# Nanobody swaps against Methyltransferase-like 26

The target is Methyltransferase-like 26 from the gambiae species complex, shown here as a sequence that may be only one domain of the protein. The binder is a nanobody, a single antibody domain that reaches its target mainly through three loops, CDR1, CDR2 and CDR3. Both chains are numbered sequentially from the first residue shown, not by an antibody scheme.

Target sequence: MNIMRRITNPAGERNKDPILDVLRRVLSKTEPNLRLLEISSGVGLHAAYFAKEFPNITFQPSEYDTTLFGSIDAYRQDVKNVEPPIFIDISKPCTDWQNEANINHTMPTGSIICSI

Starting nanobody: EVQLVESGGGLVQAGDSLRLSCTASGRIPRNYYMAWFRQAPGKEREFVSVINGYGTFTDYADSVRGRFSISADSAKNTVYLQMNSLKPEDTAVYYCAVYRGGYGYGFGEEEGYVHWGQGTQVTVSS

The two are predicted to dock like this:
Amino acid sequence: MNIMRRITNPAGERNKDPILDVLRRVLSKTEPNLRLLEISSGVGLHAAYFAKEFPNITFQPSEYDTTLFGSIDAYRQDVKNVEPPIFIDISKPCTDWQNEANINHTMPTGSIICSI
Amino acid sequence: EVQLVESGGGLVQAGDSLRLSCTASGRIPRNYYMAWFRQAPGKEREFVSVINGYGTFTDYADSVRGRFSISADSAKNTVYLQMNSLKPEDTAVYYCAVYRGGYGYGFGEEEGYVHWGQGTQVTVSS
């Protein structure tokens, strides 16, 4: 059974700011209603952290390992622009990832897909 | 608009079982959670159980763990609460709800829920 508590990820803590610097160069902070699918969100630390910087973007975390969903949910409690996680099997074609996000009505056509 | 309709409540004796159902009339994102709350007379509404739309996560209040079981039938847009070994203290109005969460709202906090049903009465006599 998953539980809703944060799982620590020291590597994710070390690389969150370098990744955020890249996101600042490539993502708009002003275009409204953007959506971003995060592939393999792990414990959920990054989506929650990046969402604070981009209130115009709704982040959709995803994971194959559903035992991590509780941690993703715990981290996203800090913000309102991170959706609950979805299951994505990354061994499937990328179109399947987009279809899964669209089926859940969280990632409309033309949305950004990012493996962070 | 999503509407949630609970059913299956009634009057039973201690030790009996009941199964509650909650049917949604609209689309609920699969990554949102379905939950049961209950409110006994004179008490605040309290968390009972939760299940995610993938059926891979469930949780229960300590007072019902081992006696109640939550399940879902996504083809019917329906969530069930199987209540076994019922006790008089289980007497309450049972509510179905949809959880999105965020902003510090865990499963036990009503502010994390975006839709609520009207409730169904369960009465357990001794």
């Amino acid at each position: 059974m998953n539980i809703m508590r944060r799982i620590t990820n020291p590597a994710g803590e070390r690389n969150k700011d370098p990744i955020l610097d890249v996101l600042r160069r490539v993502l708009s902070k002003t275009e409204p209603n953007l959506r971003l699918l995060e592939i393999s969100s792990g414990v959920g630390l990054h989506a929650a952290y990046f969402a604070k910087e981009f209130p115009n973007i709704t982040f959709q975390p995803s994971e194959y390992d559903t035992t991590l969903f509780g941690s993703i949910d715990a981290y996203r409690q800090d913000v309102k622009n991170v959706e609950p996680p979805i299951f994505i099997d990354i061994s499937k074609p990328c179109t399947d990832w987009q279809n899964e996000a669209n089926i859940n009505h969280t990632m409309p056509t033309g949305s950004i897909i990012c493996s962070i | 608009e999503v509407q949630l309709v609970e059913s299956g409540g009634g009057l039973v004796q201690a030790g009996d079982s009941l199964r509650l159902s909650c049917t949604a009339s609209g689309r609920i994102p699969r990554n949102y959670y379905m939950a049961w709350f209950r409110q006994a007379p004179g008490k605040e509404r309290e968390f009972v159980s939760v299940i995610n739309g993938y059926g891979t996560f469930t949780d229960y209040a300590d007072s019902v763990r081992g006696r109640f079981s939550i399940s879902a039938d996504s083809a019917k847009n329906t969530v069930y609460l199987q209540m076994n070994s019922l006790k008089p203290e289980d007497t309450a109005v049972y509510y179905c709800a949809v959880y999105r969460g965020g902003y510090g709202y865990g499963f036990g906090e009503e502010e994390g829920y975006v839709h609520w049903g009207q409730g169904t009465q369960v009465t357990v006599s001794s």

No one has made or tested any of these nanobodies; the structures are models and the effects on binding are predictions.

## The site and the starting interface

The site on the target combines helix residues, among them Thr66, Phe69, Asp73, Gln77 and Glu100, with two loop stretches: the N-terminal Met1 to Met4, and Val79 to Phe87. It offers greasy surface (Phe69, Ile86, Phe87), acidic groups (Asp73, Glu83, Glu100) and exposed backbone.

In the starting model, the binder's CDR1 covers Pro84 and the Ile103 to His105 stretch. Its Asn31 hydrogen-bonds to the backbone of Pro84, Tyr32 to Glu83 and Tyr33 to Asp73. In CDR2, Tyr54 lies against Phe69, Ile86 and Phe87, while Phe57 meets Asn2 and Ile3. In CDR3, Arg100 forms a salt bridge with Glu83, and the backbone around Tyr103 pairs with that of Gln77.

Each variant below is compared with the baseline, meaning the best design so far.

## Glycine 106 to serine

The glycine 106 to serine swap is predicted to be neutral with respect to affinity for the target, so the baseline is unchanged. This CDR3 position sits at the fringe of the interface. Gly106 only grazes the target's Gln77, and Ser106 does the same. The added hydroxyl finds no partner in the model, which probably explains why so little changes.

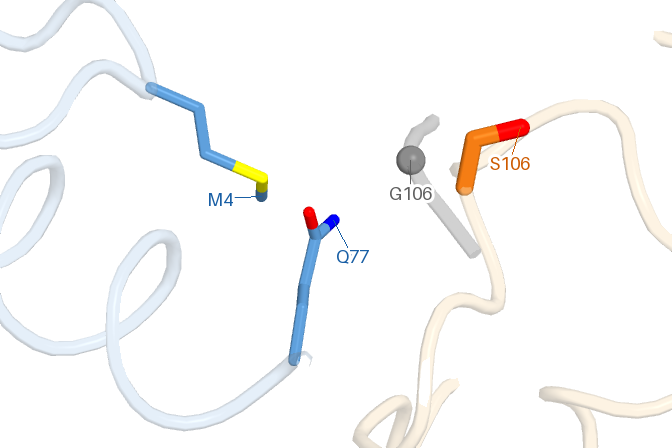
Close-up of glycine 106 to serine, with the old side chain in gray, the new one in orange and the target's Met4 and Gln77 in blue. In every panel, a dashed line is a polar contact in that particular model; the text counts only contacts that most of the models share.

## Arginine 30 to proline, with threonine 58 to alanine

Relative to the baseline, arginine 30 to proline combined with threonine 58 to alanine is predicted to bind worse, and it is not carried forward. Arg30, in CDR1, makes a backbone hydrogen bond to the target's Asn104. Thr58, in CDR2, has only a marginal contact with Met1. The variant yields no reliable pose, so its new contacts cannot be read. Proline also removes a positive charge close to the target's Glu100, a plausible cost, but the pair does not show which swap matters.

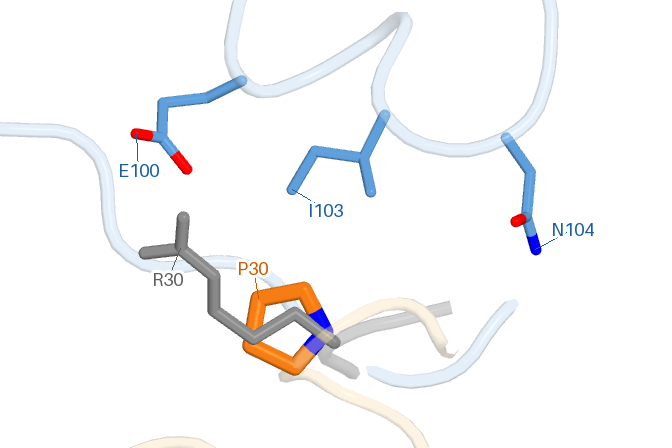
Close-up of arginine 30 to proline, with the target's Glu100, Ile103 and Asn104.

## Tyrosine 32 to phenylalanine, with tyrosine 54 to arginine

The variant joining tyrosine 32 to phenylalanine with tyrosine 54 to arginine is predicted to lose a great deal of affinity for the target, and the baseline stays. Tyr32 hydrogen-bonds to the target's Glu83 and rests on Pro84. Tyr54 covers Phe69, Ile86 and Phe87 and also bonds to the backbone of Phe87. Phenylalanine lacks the hydroxyl, and arginine puts a charge where an aromatic ring met greasy surface. Either could plausibly hurt; the model gives no trustworthy pose to separate them.

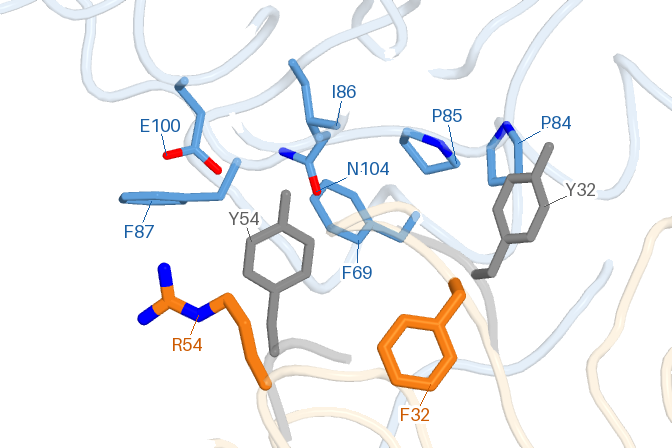
Close-up of tyrosine 54 to arginine and tyrosine 32 to phenylalanine, laid onto the earlier design's pose, with the target's Phe69, Pro84, Ile86, Phe87 and Glu100 among the residues drawn.

## Methionine 34 to arginine, with threonine 56 to isoleucine

Against the target, the form with methionine 34 to arginine and threonine 56 to isoleucine is predicted to perform better than the baseline, and it becomes the new baseline. Residue 34, in CDR1, has no steady contact with the target before or after. Residue 56, in CDR2, lies against the target's Thr66 in both forms, and isoleucine offers more greasy surface there, which may help. Nearby, the binder's Arg30 gains a salt bridge with Glu100. The two swaps arrive together, so neither can claim the gain.

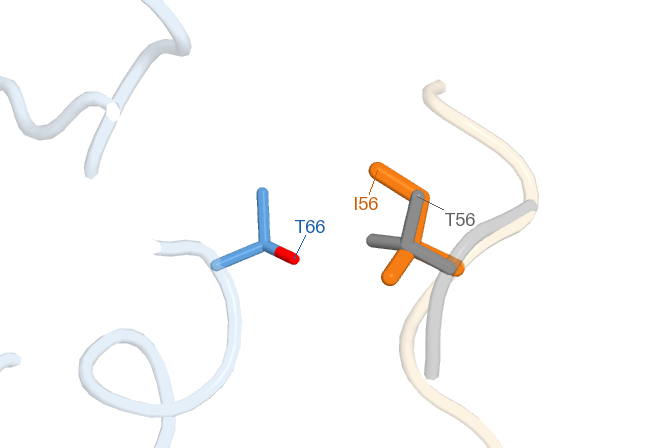
Close-up of threonine 56 to isoleucine, with the target's Thr66.

## Asparagine 31 to glycine, with tyrosine 32 to aspartate

The paired change of asparagine 31 to glycine and tyrosine 32 to aspartate is predicted to hurt binding badly, so it is dropped. In the baseline, Asn31 hydrogen-bonds to the backbone of the target's Pro84 and touches Pro84 and Ile86, while Tyr32 bonds to Glu83. Glycine has no side chain to make such contacts, and aspartate brings a negative charge towards the negative Glu83. Repulsion there is a reasonable inference, though the pose is too uncertain to confirm it or to apportion the loss.

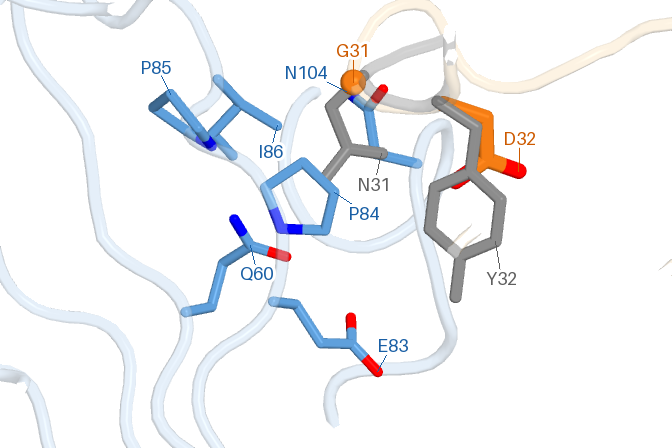
Close-up of asparagine 31 to glycine and tyrosine 32 to aspartate, with the target's Glu83, Pro84 and Ile86 among the residues drawn.

## Glycine 101 to proline, with tyrosine 103 to tryptophan

Glycine 101 to proline together with tyrosine 103 to tryptophan is predicted to reduce affinity for the target sharply, and the baseline holds. Both sit in CDR3. Gly101 has slight contact with the target's Arg76 and Gln77. Tyr103 pairs its backbone with Gln77 and Val79 and lays its ring on Lys80. Both replacements are bulkier, which may disturb this close-fitting stretch. No dependable pose emerges, so the damage cannot be assigned to either swap.

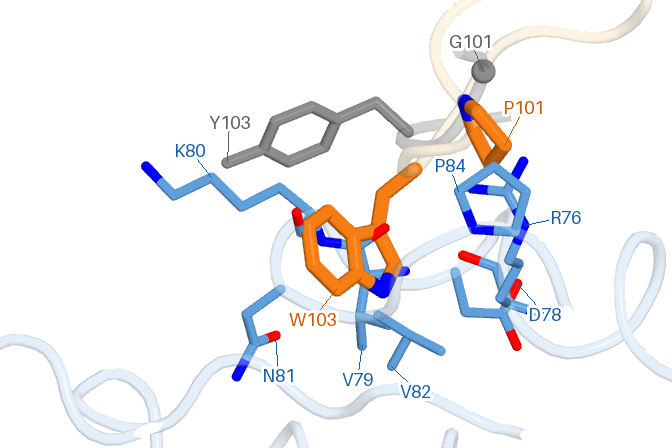
Close-up of tyrosine 103 to tryptophan and glycine 101 to proline, laid onto the earlier design's pose, with the target's Arg76, Val79 and Lys80 among the residues drawn.

## Tyrosine 33 to phenylalanine

Relative to the baseline, tyrosine 33 to phenylalanine is predicted to bind about the same, and the baseline is kept. Tyr33, in CDR1, hydrogen-bonds to the target's Asp73 and rests against it. Phenylalanine has no hydroxyl, so the bond goes and only light contact remains. Since the predicted affinity hardly moves, this hydrogen bond probably contributes little overall.

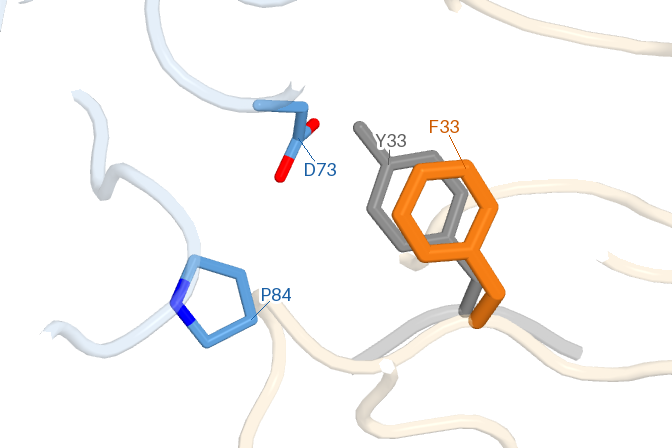
Close-up of tyrosine 33 to phenylalanine, with the target's Asp73 and Pro84.

## Arginine 100 to threonine

The arginine 100 to threonine variant is predicted to lose affinity for the target, and it is not adopted. Arg100, in CDR3, forms a salt bridge with the target's Glu83, and its side chain hydrogen-bonds to the backbone of Lys80 and Val82. It also sits near the like-charged Arg76. Threonine keeps only the backbone hydrogen bond to Arg76. Elsewhere, the binder's Tyr54 gains a bond to Asn104, evidently not enough to compensate. The likely reason is that threonine is short and uncharged, so it cannot replace the pairing with Glu83.

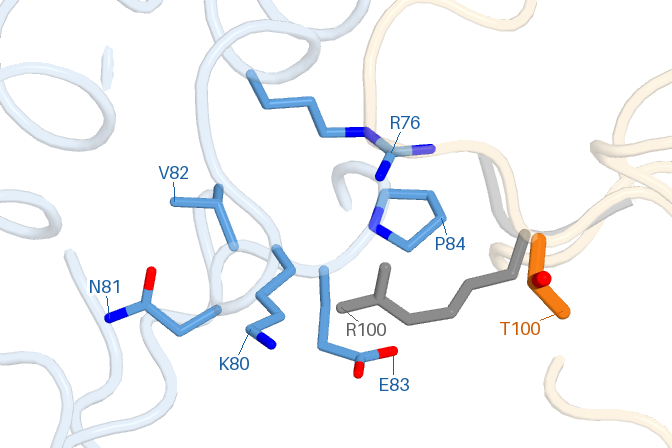
Close-up of arginine 100 to threonine, with the target's Arg76, Lys80, Val82 and Glu83 among the residues drawn.

## Tyrosine 54 to lysine

Against the target, the tyrosine 54 to lysine form is predicted to perform far worse than the baseline, which stays in place. Tyr54 now bonds to the target's Glu100 as well as to the backbone of Phe87, while still covering Phe69, Ile86 and Phe87. Lysine could in principle attract Glu100, but it has no aromatic ring to cover the greasy residues, and the model finds no reliable pose. This swap stands alone, so the predicted loss belongs to position 54. It suggests that arginine at the same position contributes to the earlier paired loss too.

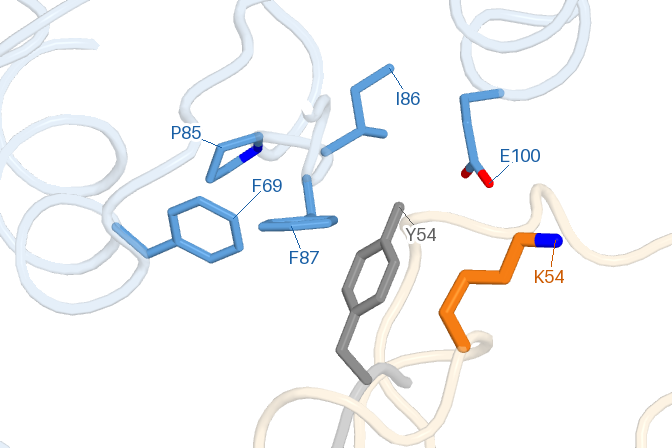
Close-up of tyrosine 54 to lysine, with the target's Phe69, Ile86, Phe87 and Glu100 among the residues drawn.

## Asparagine 31 to phenylalanine, with arginine 100 to valine

The combined change of asparagine 31 to phenylalanine and arginine 100 to valine is predicted to hurt binding severely, so the baseline is retained. It replaces two polar side chains that bond to the target: Asn31 at the backbone of Pro84, and Arg100 at Glu83 and the backbone of Lys80 and Val82. Greasy phenylalanine and valine cannot be expected to restore those bonds. The resulting pose is unclear. Losing Arg100 is already predicted to be costly with threonine, but the share due to position 31 remains open.

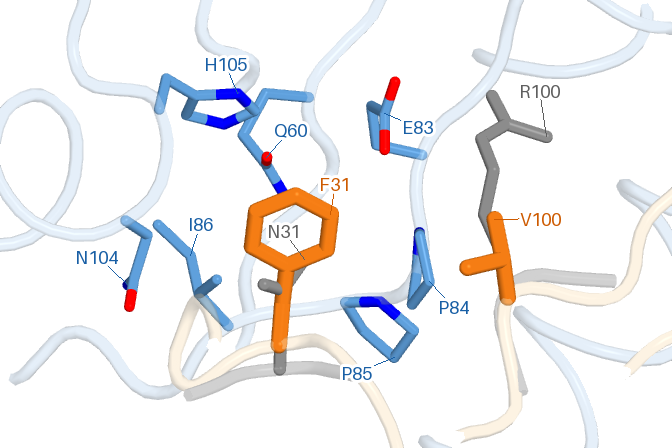
Close-up of asparagine 31 to phenylalanine and arginine 100 to valine, with the target's Glu83, Pro84, Ile86 and Asn104 among the residues drawn.

## Asparagine 31 to serine, with tyrosine 103 to arginine

Asparagine 31 to serine plus tyrosine 103 to arginine is predicted to be neutral with respect to affinity for the target, and the baseline does not change. Ser31 still touches the target's Pro84 and gains a backbone hydrogen bond to Asn104, but loses the side-chain bond to the backbone of Pro84. Arg103 keeps the backbone pairing with Gln77, loses that with Val79, and sets its positive charge beside Lys80. The binder's Tyr99 picks up contact with Met4. Gains and losses may cancel, though the pair cannot show whether each swap is neutral alone.

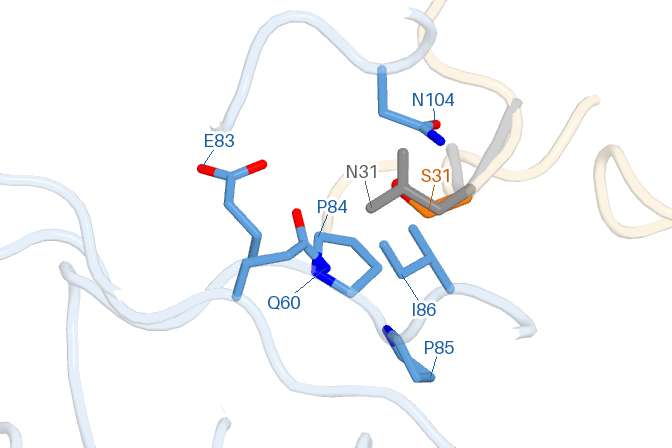
Close-up of asparagine 31 to serine, with the target's Glu83, Pro84, Ile86 and Asn104 among the residues drawn.

## Tyrosine 103 to threonine

Relative to the baseline, tyrosine 103 to threonine is predicted to bind better, and it is carried forward. The direct contacts actually shrink: Thr103 keeps a backbone hydrogen bond to the target's Gln77 but gives up the pairing with Val79 and the contact with Lys80. Tyr99 gains contact with Met4. That tally does not fully explain the gain. One inference is that a large side chain is unnecessary here and a smaller one lets the loop sit more comfortably.

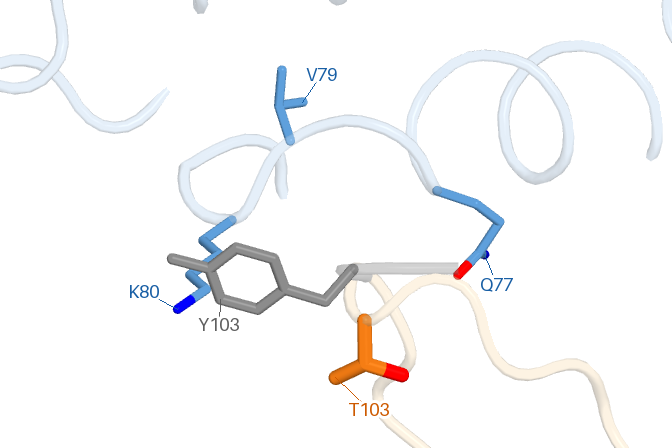
Close-up of tyrosine 103 to threonine, with the target's Gln77, Val79 and Lys80.

## Phenylalanine 57 to leucine, with threonine 58 to alanine

The variant with phenylalanine 57 to leucine and threonine 58 to alanine is predicted to gain affinity for the target, and it becomes the baseline. Both residues are in CDR2. Phe57 rests on the target's Ile3, whereas Leu57 rests on Phe69, trading one greasy contact for another. Ala58 just brushes Ile3, where Thr58 had no steady contact. Arg30 loses its backbone bond to Asn104, so the contacts alone do not account for the improvement. The smaller side chains may fit better, but the credit stays shared.

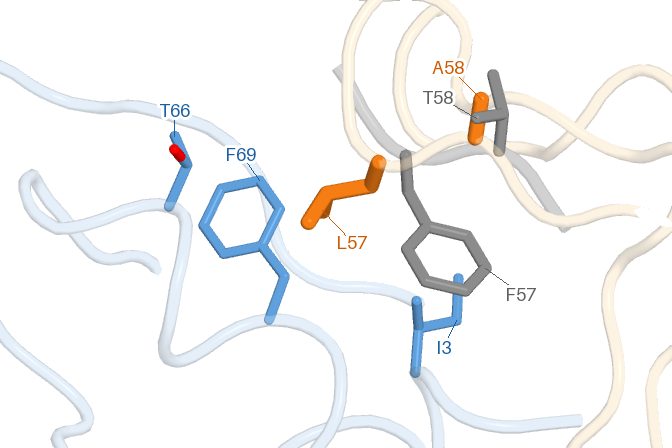
Close-up of phenylalanine 57 to leucine and threonine 58 to alanine, with the target's Ile3, Thr66 and Phe69.

## Asparagine 52 to phenylalanine

Against the target, the asparagine 52 to phenylalanine form is predicted to perform far worse than the baseline, and it goes no further. Asn52, in CDR2, merely skims the target's Phe69. Phe52 gains a greasy contact with Ile3, yet the binder's Thr103 loses its backbone bond to Gln77. The bulk of the new ring probably disturbs the surrounding fit, although the listed contacts only partly explain so large a drop.

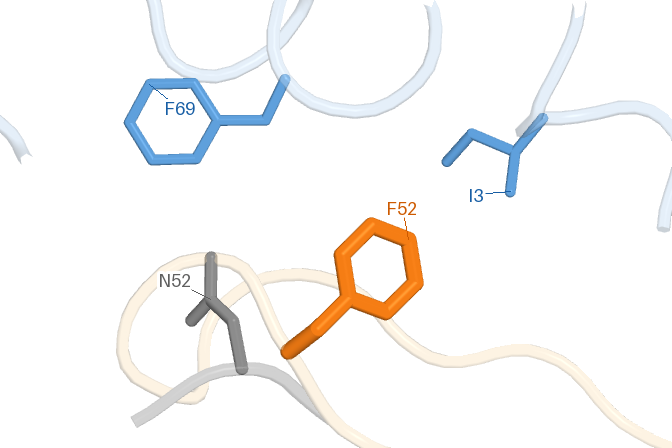
Close-up of asparagine 52 to phenylalanine, with the target's Ile3 and Phe69.

## Asparagine 31 to threonine, with tyrosine 99 to phenylalanine

The double change of asparagine 31 to threonine and tyrosine 99 to phenylalanine is predicted to hurt binding greatly, leaving the baseline as it was. Thr31 touches the target's Pro84, Pro85 and Ile86 but loses the hydrogen bond to the backbone of Pro84. Phe99 keeps its place on Met4. Around them, Tyr32 loses its bond to Glu83, Tyr33 its contact with Asp73 and Tyr54 its contact with Ile86, while Tyr105 gains a backbone bond to Gln77. The lost polar contacts plausibly matter, but neither swap can be singled out.

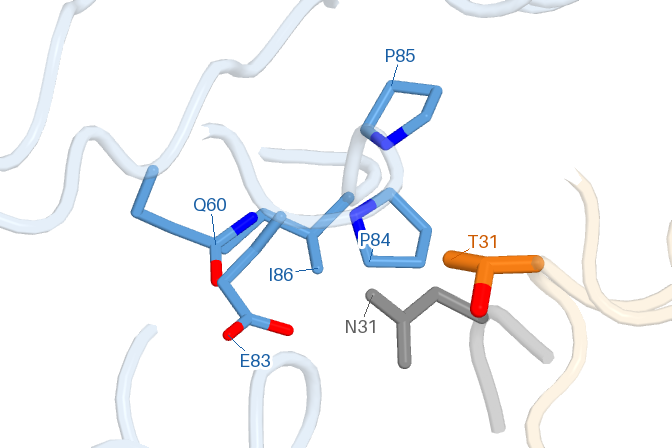
Close-up of asparagine 31 to threonine, with the target's Glu83, Pro84, Pro85 and Ile86 among the residues drawn.

## Arginine 30 to tyrosine, with aspartate 59 to tyrosine

Arginine 30 to tyrosine alongside aspartate 59 to tyrosine is predicted to reduce affinity for the target, and the baseline remains. Tyr30 rests on the target's Asn104 and makes a backbone hydrogen bond to it, but Arg30's salt bridge with Glu100 is gone. Residue 59, in CDR2, touches Ile3 in either form. An uncharged tyrosine cannot replace the charge pairing, which is the likeliest cost visible, though a contribution from position 59 is not excluded.

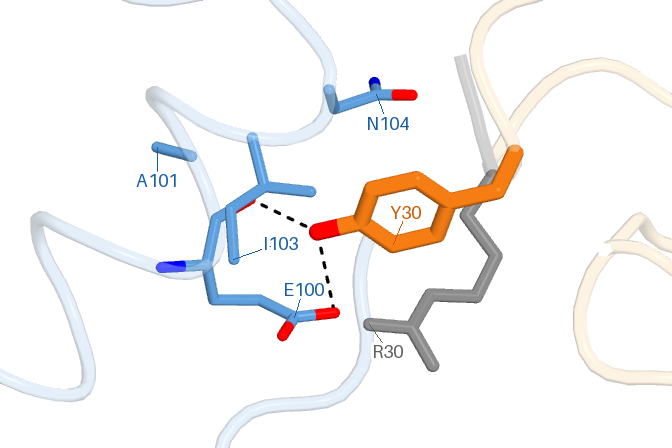
Close-up of arginine 30 to tyrosine, with the target's Glu100, Ile103 and Asn104 among the residues drawn.

## Glycine 102 to asparagine, with glycine 108 to isoleucine

Relative to the baseline, glycine 102 to asparagine with glycine 108 to isoleucine is predicted to bind much worse, and it is set aside. Gly102, in CDR3, makes a backbone hydrogen bond to the target's Gln77. Asn102 instead reaches the backbone of Lys80 with its side chain and rests on that residue. The binder's Arg100 loses its own bonds to the backbone of Lys80 and Val82, so the added side chain may be crowding it. Residue 108 has no steady target contact in either form, but its part in the loss is untested.

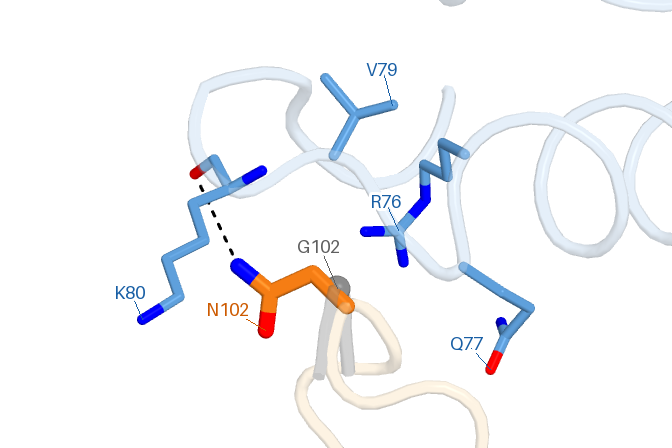
Close-up of glycine 102 to asparagine, with the target's Arg76, Gln77, Val79 and Lys80.

## Threonine 103 to glycine

The threonine 103 to glycine variant is predicted to gain affinity for the target, and it replaces the baseline. With no side chain, Gly103 pairs its backbone with both Gln77 and Val79 of the target. Arg30 regains its backbone bond to Asn104, and Tyr105 adds one to Gln77. In exchange, Tyr99 leaves Met4 and Arg100 drops its bond to the backbone of Val82. The smallest residue probably suits a position that works through its backbone.

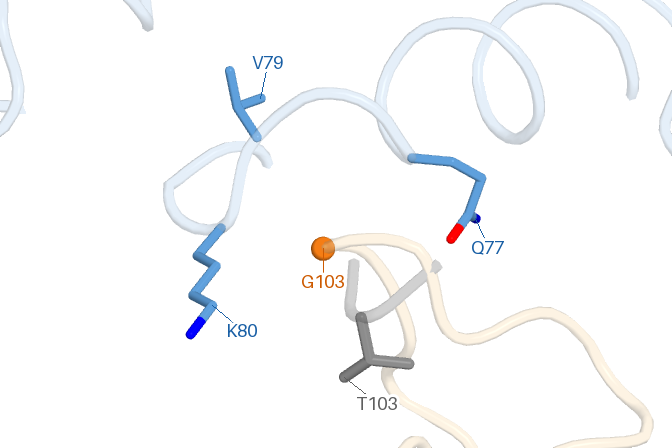
Close-up of threonine 103 to glycine, with the target's Gln77, Val79 and Lys80.

## The overall best design

The last baseline is the best design overall, and it is predicted to bind far better than the starting nanobody. It carries arginine 34, isoleucine 56, leucine 57, alanine 58 and glycine 103.

Best nanobody: EVQLVESGGGLVQAGDSLRLSCTASGRIPRNYYRAWFRQAPGKEREFVSVINGYGILADYADSVRGRFSISADSAKNTVYLQMNSLKPEDTAVYYCAVYRGGGGYGFGEEEGYVHWGQGTQVTVSS

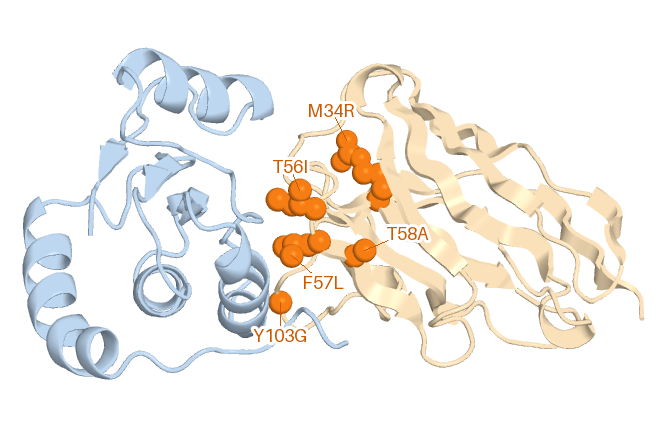
The whole final complex, with the target in pale blue, the binder in pale orange and the side chains that differ from the start as orange spheres.

## What this target wants from a binder

The predictions favor an aromatic residue at position 54, where tyrosine covers Phe69, Ile86 and Phe87. Lysine there is predicted to be costly by itself, and arginine fares no better in a pair. They also favor a long, positive side chain at position 100 to meet Glu83, and probably at position 30 to meet Glu100, although both predicted losses at position 30 come from paired swaps.

At position 31, asparagine looks like the safest choice. Serine is tolerated in one pair, while glycine, phenylalanine and threonine all appear in pairs with large predicted losses. Tyrosine 32 seems worth keeping for Glu83, again on paired evidence. Tyrosine 33 can become phenylalanine at little predicted cost.

The tip of CDR3 appears to want small residues whose backbone can reach Gln77 and Val79. In the predictions, position 103 improves from tyrosine to threonine and again to glycine, and bulk at 101 or 102 accompanies large losses, though never in isolation. In CDR2, modest greasy side chains at 56 and 57 suit Thr66 and Phe69, with credit shared with their partner swaps. A bulky ring at position 52 is best avoided: it gains a contact and still loses heavily in prediction.